Engineer: The target is the N,N'-diacetylchitobiose-specific enzyme IIB component of PTS.

Target sequence: MKKIMLCCSAGMSTSLLVKKMIAEAEQRGLPVEINAFGVAEFDRQVGHYQVVLLGPQVKYMQKDLQKQADKYGIRVEPINMMDYGMQKGGAVLDFALSLIDNKN

Starting minibinder: SYTYVERIVAGLQDYIFNDDDAFDRLMNGTDDEIRAELEDFIENFDDRYGDLSDKELGERMDRGERRKLGKMTEAQRAKQIRIFEILEELLQ

A model of the two together, with the target as the first chain:
Amino acid sequence: MKKIMLCCSAGMSTSLLVKKMIAEAEQRGLPVEINAFGVAEFDRQVGHYQVVLLGPQVKYMQKDLQKQADKYGIRVEPINMMDYGMQKGGAVLDFALSLIDNKN
Amino acid sequence: SYTYVERIVAGLQDYIFNDDDAFDRLMNGTDDEIRAELEDFIENFDDRYGDLSDKELGERMDRGERRKLGKMTEAQRAKQIRIFEILEELLQ
């Protein structure tokens, strides 16, 4: 099962994108756990996931959040701004999977 | 840090979702009307947004999402996607 965390500033701004990512995974028959959290939840939640994708609004925090995630060996990477704006759940899912598999 | 293209995309989200007049024009516009407004937006981007930091742009995106994202109809969400497709064409 692939475990993907999305992180945003308010905890609600990525919930539509998560729904689209889950729908795409279901259509592909991929077992996934995908959840979104606000930055305040980051420390408590990050260790349960294989990768963290940042909403573009918190891209500026990437270095600091990566330092917190390094103790778990988890990559923290921003979502492509255009994919986010268009709510491309398949593209964002592909990006997360590539980071887990180190295939990029 | 944001690339220049990323700053434009972030700025457009601020432009649409934190200005009710711009929201109404773009949600109700034809493709030609949207293209014309986005061309003007890009041309004037530095004057309007050049002094804002990446952090300030991100904060504006958050505000716009809180104001509009949960309140948009399916038709408006489809139009948002179309607006961003046209932006992508203009930035190629």
């Amino acid at each position: 099962m692939k475990k993907i965390m999305l992180c945003c500033s308010a905890g609600m701004s990525t919930s539509l994108l998560v729904k689209k990512m889950i729908a795409e995974a279901e259509q592909r028959g991929l077992p996934v756990e995908i959840n979104a959290f606000g930055v305040a939840e980051f420390d408590r939640q990050v260790g349960h996931y294989q990768v963290v994708l940042l909403g573009p609004q918190v891209k500026y925090m990437q270095k600091d959040l990566q330092k917190q995630a390094d103790k778990y060996g988890i990559r923290v990477e921003p979502i492509n701004m255009m994919d986010y704006g268009m709510q491309k759940g398949g593209a964002v899912l592909d990006f997360a999977l590539s980071l887990i598999d180190n295939k990029n | 840090s944001y690339t220049y293209v990323e700053r434009i995309v972030a700025g457009l989200q601020d432009y649409i979702f934190n200005d009710d007049d711009a929201f109404d024009r773009l949600m109700n516009g034809t493709d030609d009307e949207i293209r014309a407004e986005l061309e003007d937006f890009i041309e004037n981007f530095d004057d309007r947004y050049g002094d804002l930091s990446d952090k300030e742009l991100g904060e504006r995106m958050d505000r716009g999402e809180r104001r509009k994202l949960g309140k948009m109809t399916e038709a408006q969400r489809a139009k948002q996607i179309r607006i961003f497709e046209i932006l992508e064409e203009l930035l190629q």

Analyst: Every structure and binding effect discussed here is computed, not measured.

Engineer: The first mutant has lysine in place of Glu6, threonine in place of Ala10 and aspartate in place of Arg77. On the target, Glu6 salt-bridges Lys59 and touches Met81, Ala10 grazes Met81, and Arg77 meets Leu16. Do these swaps strengthen binding?

Analyst: No, predicted binding gets far weaker, with no reliable placement of the binder. Lysine probably repels target Lys59, though any of the swaps could contribute.

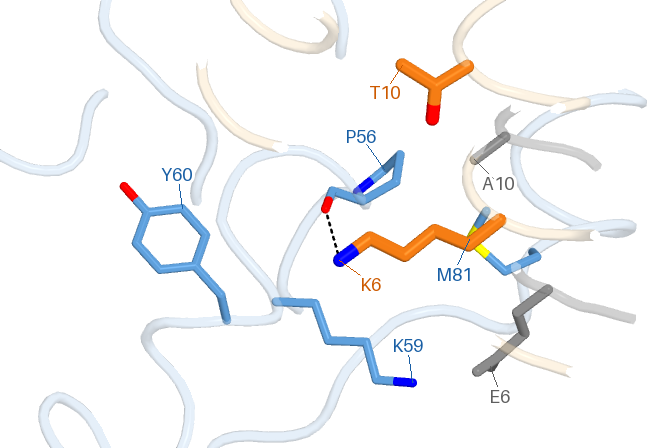
Lysine and threonine replace binder Glu6 and Ala10 near target Lys59 and Met81, with old side chains gray, new ones orange and target residues blue. Only one of the repeated predictions is pictured each time, with dashes for its possible hydrogen bonds; the text goes by what most predictions agree on, which may be fewer bonds.

Engineer: Next come leucine in place of Ile16, arginine in place of Lys68 and tyrosine in place of Leu69. Leu69 brushes target Ser13; the others lack steady contacts. Does this reduce binding?

Analyst: No, it increases predicted binding, making this the current lead. Tyr69 rests against target Met12 and Ser13, and binder Glu65 hydrogen-bonds to their backbone instead of target Gln57 and Tyr84. A better fit along that loop may help, but no swap is isolated.

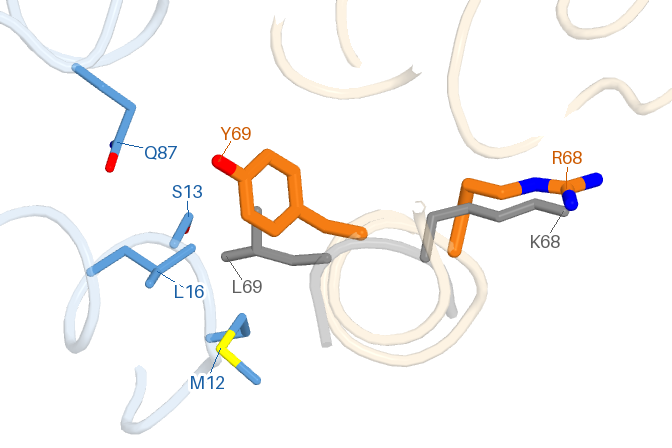
Tyrosine and arginine replace binder Leu69 and Lys68, shown with target Met12 and Ser13.

Engineer: Take tryptophan in place of Tyr2, histidine in place of Met61 and threonine in place of Glu65. On the target, Tyr2 hydrogen-bonds to Pro56's backbone and touches Lys59 and Met81, Met61 meets Pro56 and Gln57, and Glu65 holds the Ser13 loop. Is this an improvement?

Analyst: No, a large predicted step backward. The binder shifts: Trp2 keeps the backbone bond, His61 meets target Tyr84, and Thr65 has no steady partner. Threonine may be too short to replace glutamate's hydrogen bonds.

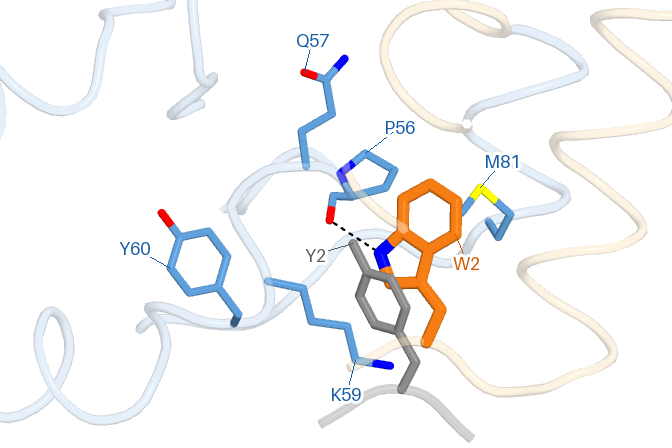
Tryptophan replaces binder Tyr2 near target Pro56 and Met81.

Engineer: Consider alanine in place of Glu65, isoleucine in place of Arg77 and arginine in place of Glu85. The originals contact the target's Ser13 loop, Leu16 and Met86, respectively. Is binding diminished?

Analyst: Yes, predicted binding is diminished. Ile77 and Arg85 keep those partners and Ala65 still touches target Ser13, but its methyl group cannot hydrogen-bond, a plausible cost.

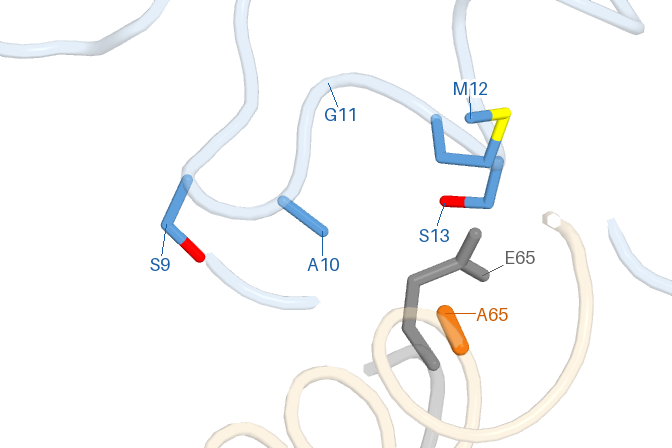
Alanine replaces binder Glu65 beside target Gly11, Met12 and Ser13.

Engineer: Evaluate leucine in place of Tyr2, isoleucine in place of Arg77 and phenylalanine in place of Glu88. The old partners include target Pro56, Leu16 and Met82, respectively.

Analyst: This probably underperforms the current lead. Ile77 keeps its contact and Phe88 adds target Met86, but Leu2 retains only target Lys59. Losing tyrosine's backbone hydrogen bond may contribute.

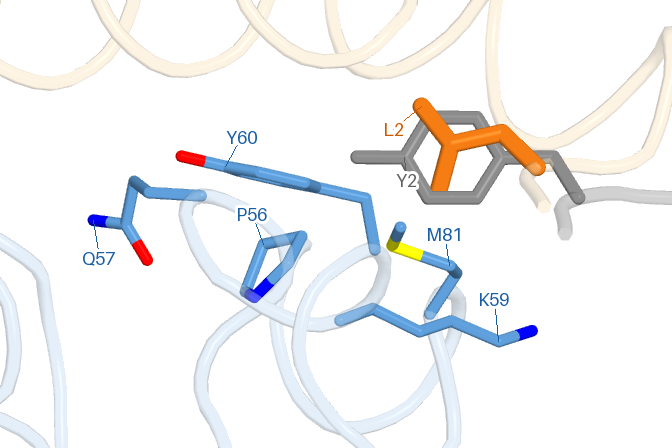
Leucine replaces binder Tyr2 near target Pro56 and Lys59.

Engineer: Now take methionine in place of Ile81, tyrosine in place of Phe84 and isoleucine in place of Leu91. On the target, Ile81 touches Met86, Phe84 covers Met82, Gly85 and Met86, and Leu91 skims Met82. Does binding strengthen or weaken?

Analyst: It is predicted to weaken. All three positions keep their partners, and although binder Glu65 rearranges, the contacts offer no clear explanation.

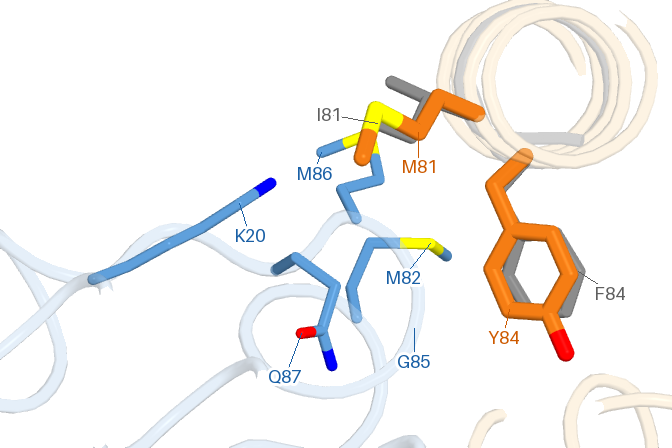
Tyrosine and methionine replace binder Phe84 and Ile81 near target Met82 and Met86.

Engineer: What about lysine in place of Glu6, leucine in place of Glu85 and valine in place of Leu91? The originals respectively pair with target Lys59, touch Met86 and graze Met82. Does this strengthen binding?

Analyst: No, predicted binding gets much weaker, and the binder's position is uncertain. Both Lys6 mutants behave this way, suggesting charge repulsion without isolating it.

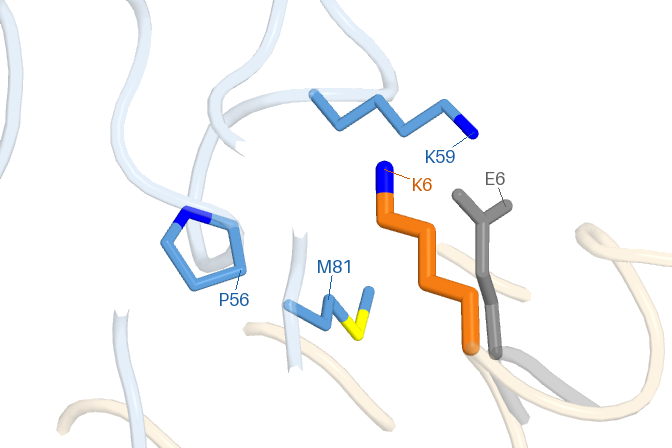
Lysine replaces binder Glu6 near target Lys59, with the mutant overlaid on the earlier pose.

Engineer: Does aspartate in place of Glu6 alone reduce binding? Glutamate lies against target Lys59 and Met81 while making its salt bridge.

Analyst: Yes, it reduces predicted binding. Asp6 keeps the bridge and the Met81 contact but loses the packing against Lys59, probably because it is one carbon shorter.

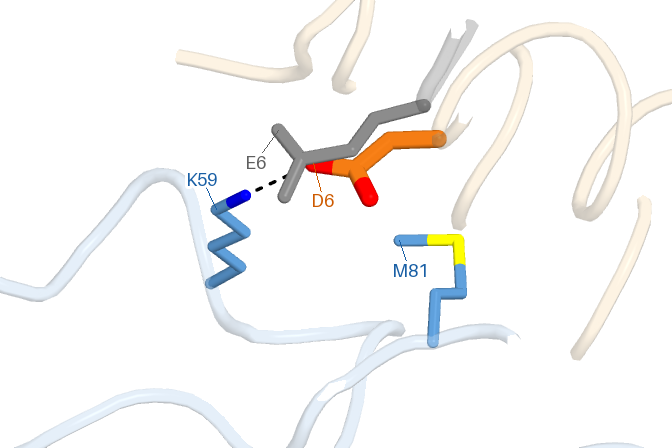
Aspartate replaces binder Glu6 beside target Lys59 and Met81.

Engineer: Next are phenylalanine in place of Tyr2, arginine in place of Lys55 and proline in place of Tyr69. On the target, Tyr2 bonds to Pro56, Lys55 touches Tyr60, and Tyr69 meets Met12 and Ser13. Is this an improvement?

Analyst: No, it is predicted to be far worse. Arg55 keeps its partner, but Phe2 lacks the hydroxyl for the backbone bond, Pro69 disengages, and binder Glu65 loses its bonds to the loop backbone. These losses probably add up.

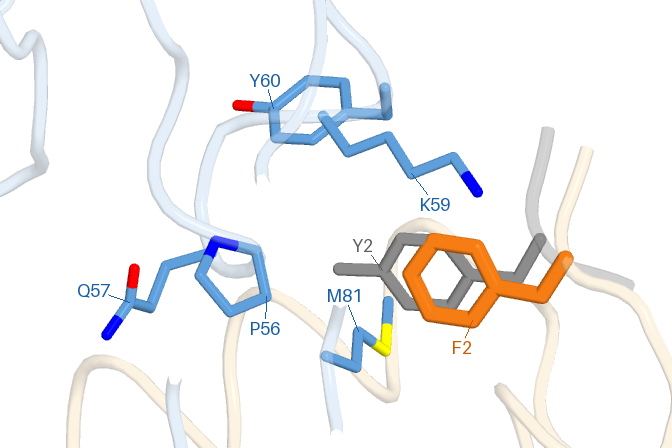
Phenylalanine replaces binder Tyr2 near target Pro56, Lys59 and Met81.

Engineer: Is binding diminished with serine in place of Met61, which sits against target Pro56 and Gln57?

Analyst: Yes, predicted binding is greatly diminished, and no dependable complex emerges. Small, polar serine presumably cannot fill the space that methionine's long, nonpolar side chain occupies.

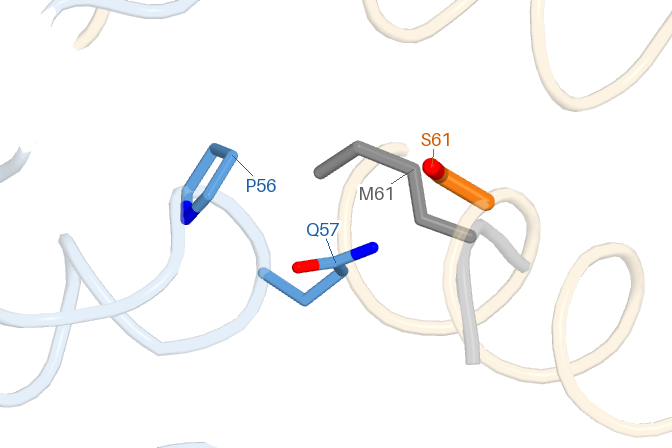
Serine replaces binder Met61 beside target Pro56 and Gln57.

Engineer: Evaluate valine in place of Ala10, which only just reaches target Met81.

Analyst: It probably outperforms the current lead, and replaces it. Val10 settles against Met81, its extra methyl groups likely filling a hydrophobic gap. Binder Met61 also gains target Tyr84, while binder Glu65 trades its loop backbone bonds for target Gln57.

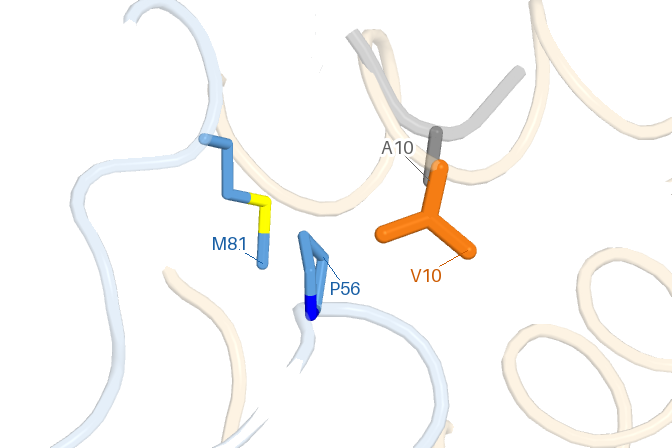
Valine replaces binder Ala10 near target Pro56 and Met81.

Engineer: Consider aspartate in place of Glu6, phenylalanine in place of Gln13 and threonine in place of Arg77. Glu6 contacts target Lys59 and Met81, Gln13 has no steady partner, and Arg77 meets target Leu16. Does this reduce binding?

Analyst: No, predicted binding increases, and all three swaps carry forward. Phe13 lies against target Tyr84 and Gly85, Asp6 keeps glutamate's contacts, and Thr77 scarcely reaches Leu16. Since Asp6 alone fares worse, the new aromatic contact is a plausible, unproven source of the gain.

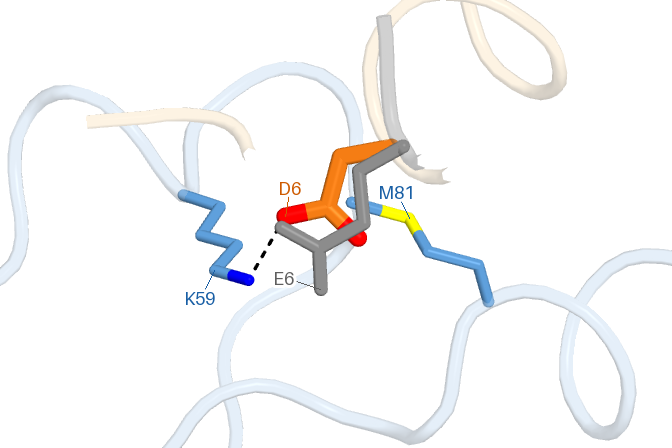
Aspartate replaces binder Glu6 near target Lys59 and Met81.

Engineer: Is histidine in place of Phe13, the ring against target Tyr84 and Gly85, an improvement?

Analyst: No, a large predicted setback. His13 merely brushes that surface, and binder Gln80 loses its hydrogen bond to target Gly85's backbone. The patch appears to prefer a larger, less polar ring.

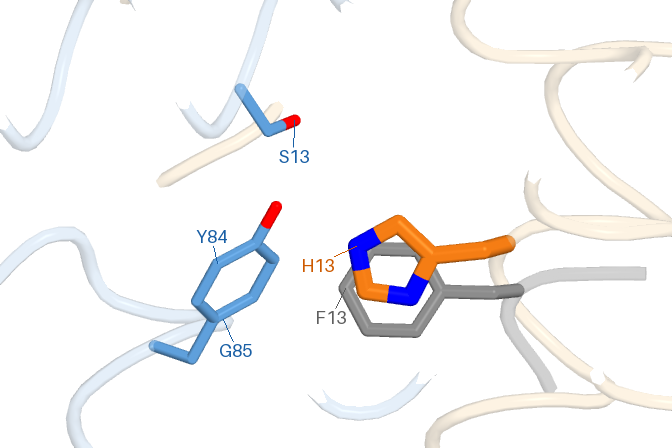
Histidine replaces binder Phe13 near target Ser13, Tyr84 and Gly85.

Engineer: Is binding diminished with phenylalanine in place of Leu12, which makes no lasting target contact?

Analyst: No, predicted binding is enhanced, and this becomes the current lead. Phe12 also lacks steady contact, but binder Ser1 and Asp54 now engage target Tyr60, and binder Tyr2 bonds to target Gln57's backbone. The effect may be indirect, through the binder's own packing.

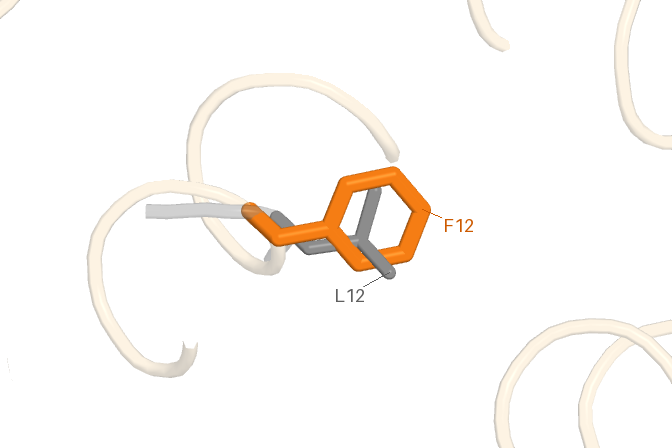
Phenylalanine replaces binder Leu12, with no target residue close enough to draw.

Engineer: Evaluate leucine in place of Tyr69, which now touches target Met12.

Analyst: It probably matches the current lead, so Tyr69 stays. Leucine also reaches Met12, suggesting that this contact needs no aromatic ring.

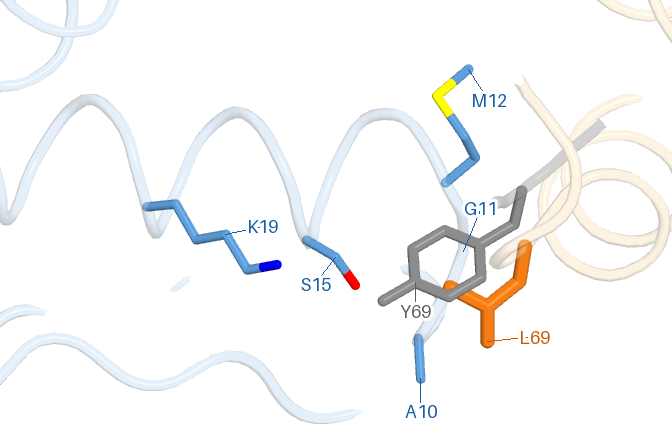
Leucine replaces binder Tyr69 near target Met12.

Engineer: Take tyrosine in place of Phe13, glutamine in place of Phe84 and isoleucine in place of Leu91. On the target, Phe13 covers Tyr84 and Gly85, Phe84 covers Gly85 and Met86, and Leu91 grazes Met82. Does binding strengthen or weaken?

Analyst: It is predicted to weaken. Tyr13 makes only glancing contact, Gln84 loses target Met86, and Ile91 stays peripheral. Binder Gln80's backbone bond also disappears. Poorer nonpolar coverage of this target helix is a likely cause.

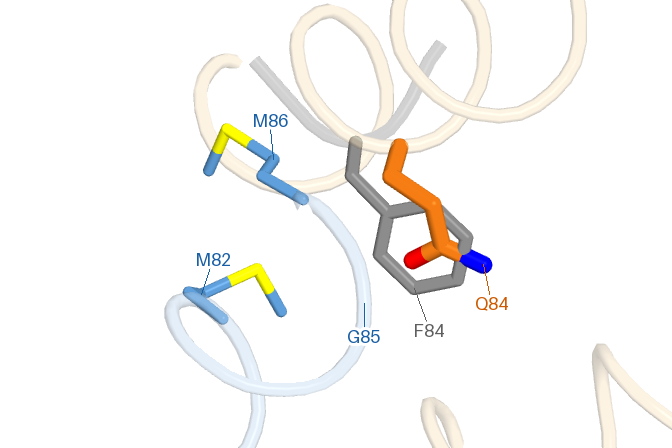
Glutamine replaces binder Phe84 near target Gly85 and Met86.

Engineer: Does phenylalanine in place of Glu88, which lies against target Met82 and Met86, strengthen binding?

Analyst: No, predicted binding gets weaker. Phe88 meets target Met81 and Met82, while binder Phe84 and Leu87 lose target Met86 and Met82, respectively. The bulky ring may disrupt its neighbors' packing.

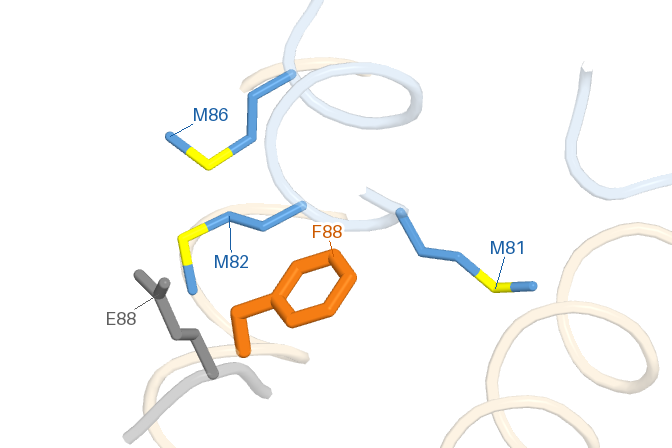
Phenylalanine replaces binder Glu88 near target Met81, Met82 and Met86.

Engineer: Consider lysine in place of Phe13, glutamate in place of Asp54 and arginine in place of Phe84. The rings cover target Tyr84 through Met86, and Asp54 touches target Tyr60. Does this reduce binding?

Analyst: Yes, it sharply reduces predicted binding, and the binder sits differently. Lys13 and Arg84 form hydrogen bonds, but Lys13 approaches the like-charged target Lys20, and Glu54 disengages. The new bonds probably cannot repay the lost aromatic packing.

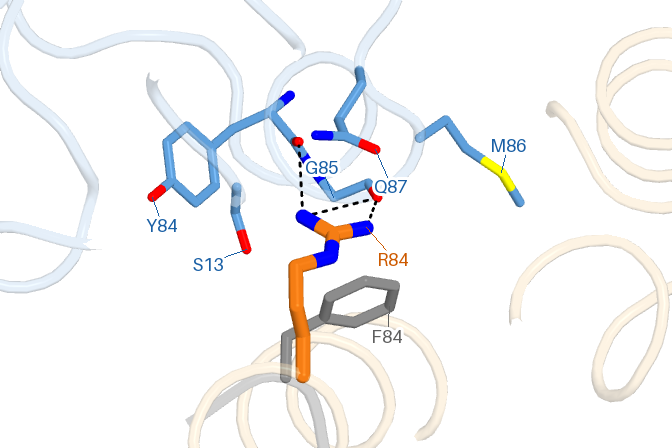
Arginine replaces binder Phe84 near target Tyr84, Gly85 and Gln87, with the old binder overlaid on the new pose.

Engineer: Which design is best overall?

Analyst: The current lead, carrying Asp6, Val10, Phe12, Phe13, Leu16, Arg68, Tyr69 and Thr77. It is predicted to be far better than the start, with a confidently modelled interface.

Its sequence: SYTYVDRIVVGFFDYLFNDDDAFDRLMNGTDDEIRAELEDFIENFDDRYGDLSDKELGERMDRGERRRYGKMTEAQTAKQIRIFEILEELLQ

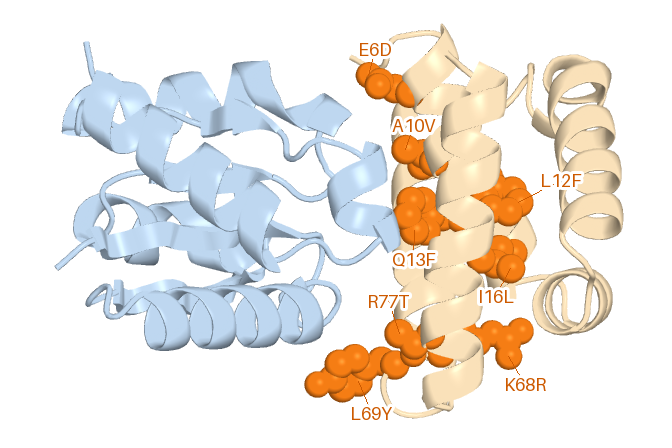
The final complex shows the target in pale blue and the binder in pale orange, with changed side chains as orange spheres.

Engineer: What does this target want from a binder?

Analyst: The predictions favor well-fitted nonpolar side chains: Val10 against target Pro56 and Met81, Met61 against target Pro56, Gln57 and Tyr84, and Phe13 and Phe84 over target Tyr84 through Met86. They also favor polar anchors, though that evidence comes largely from combined swaps: Tyr2 bonding to the target backbone, an acid at binder position 6 facing target Lys59, and Glu65 reaching target Gln57 and Tyr84. Within the binder, Phe12 seems to help indirectly, and position 69 accepts leucine or tyrosine.

They argue against lysine at binder position 6, shortening Met61 or Glu65, and polar or charged replacements for Phe13 and Phe84. Hydrophobic bulk must also fit: even beside the target's methionines, the predictions prefer binder Glu88 to phenylalanine.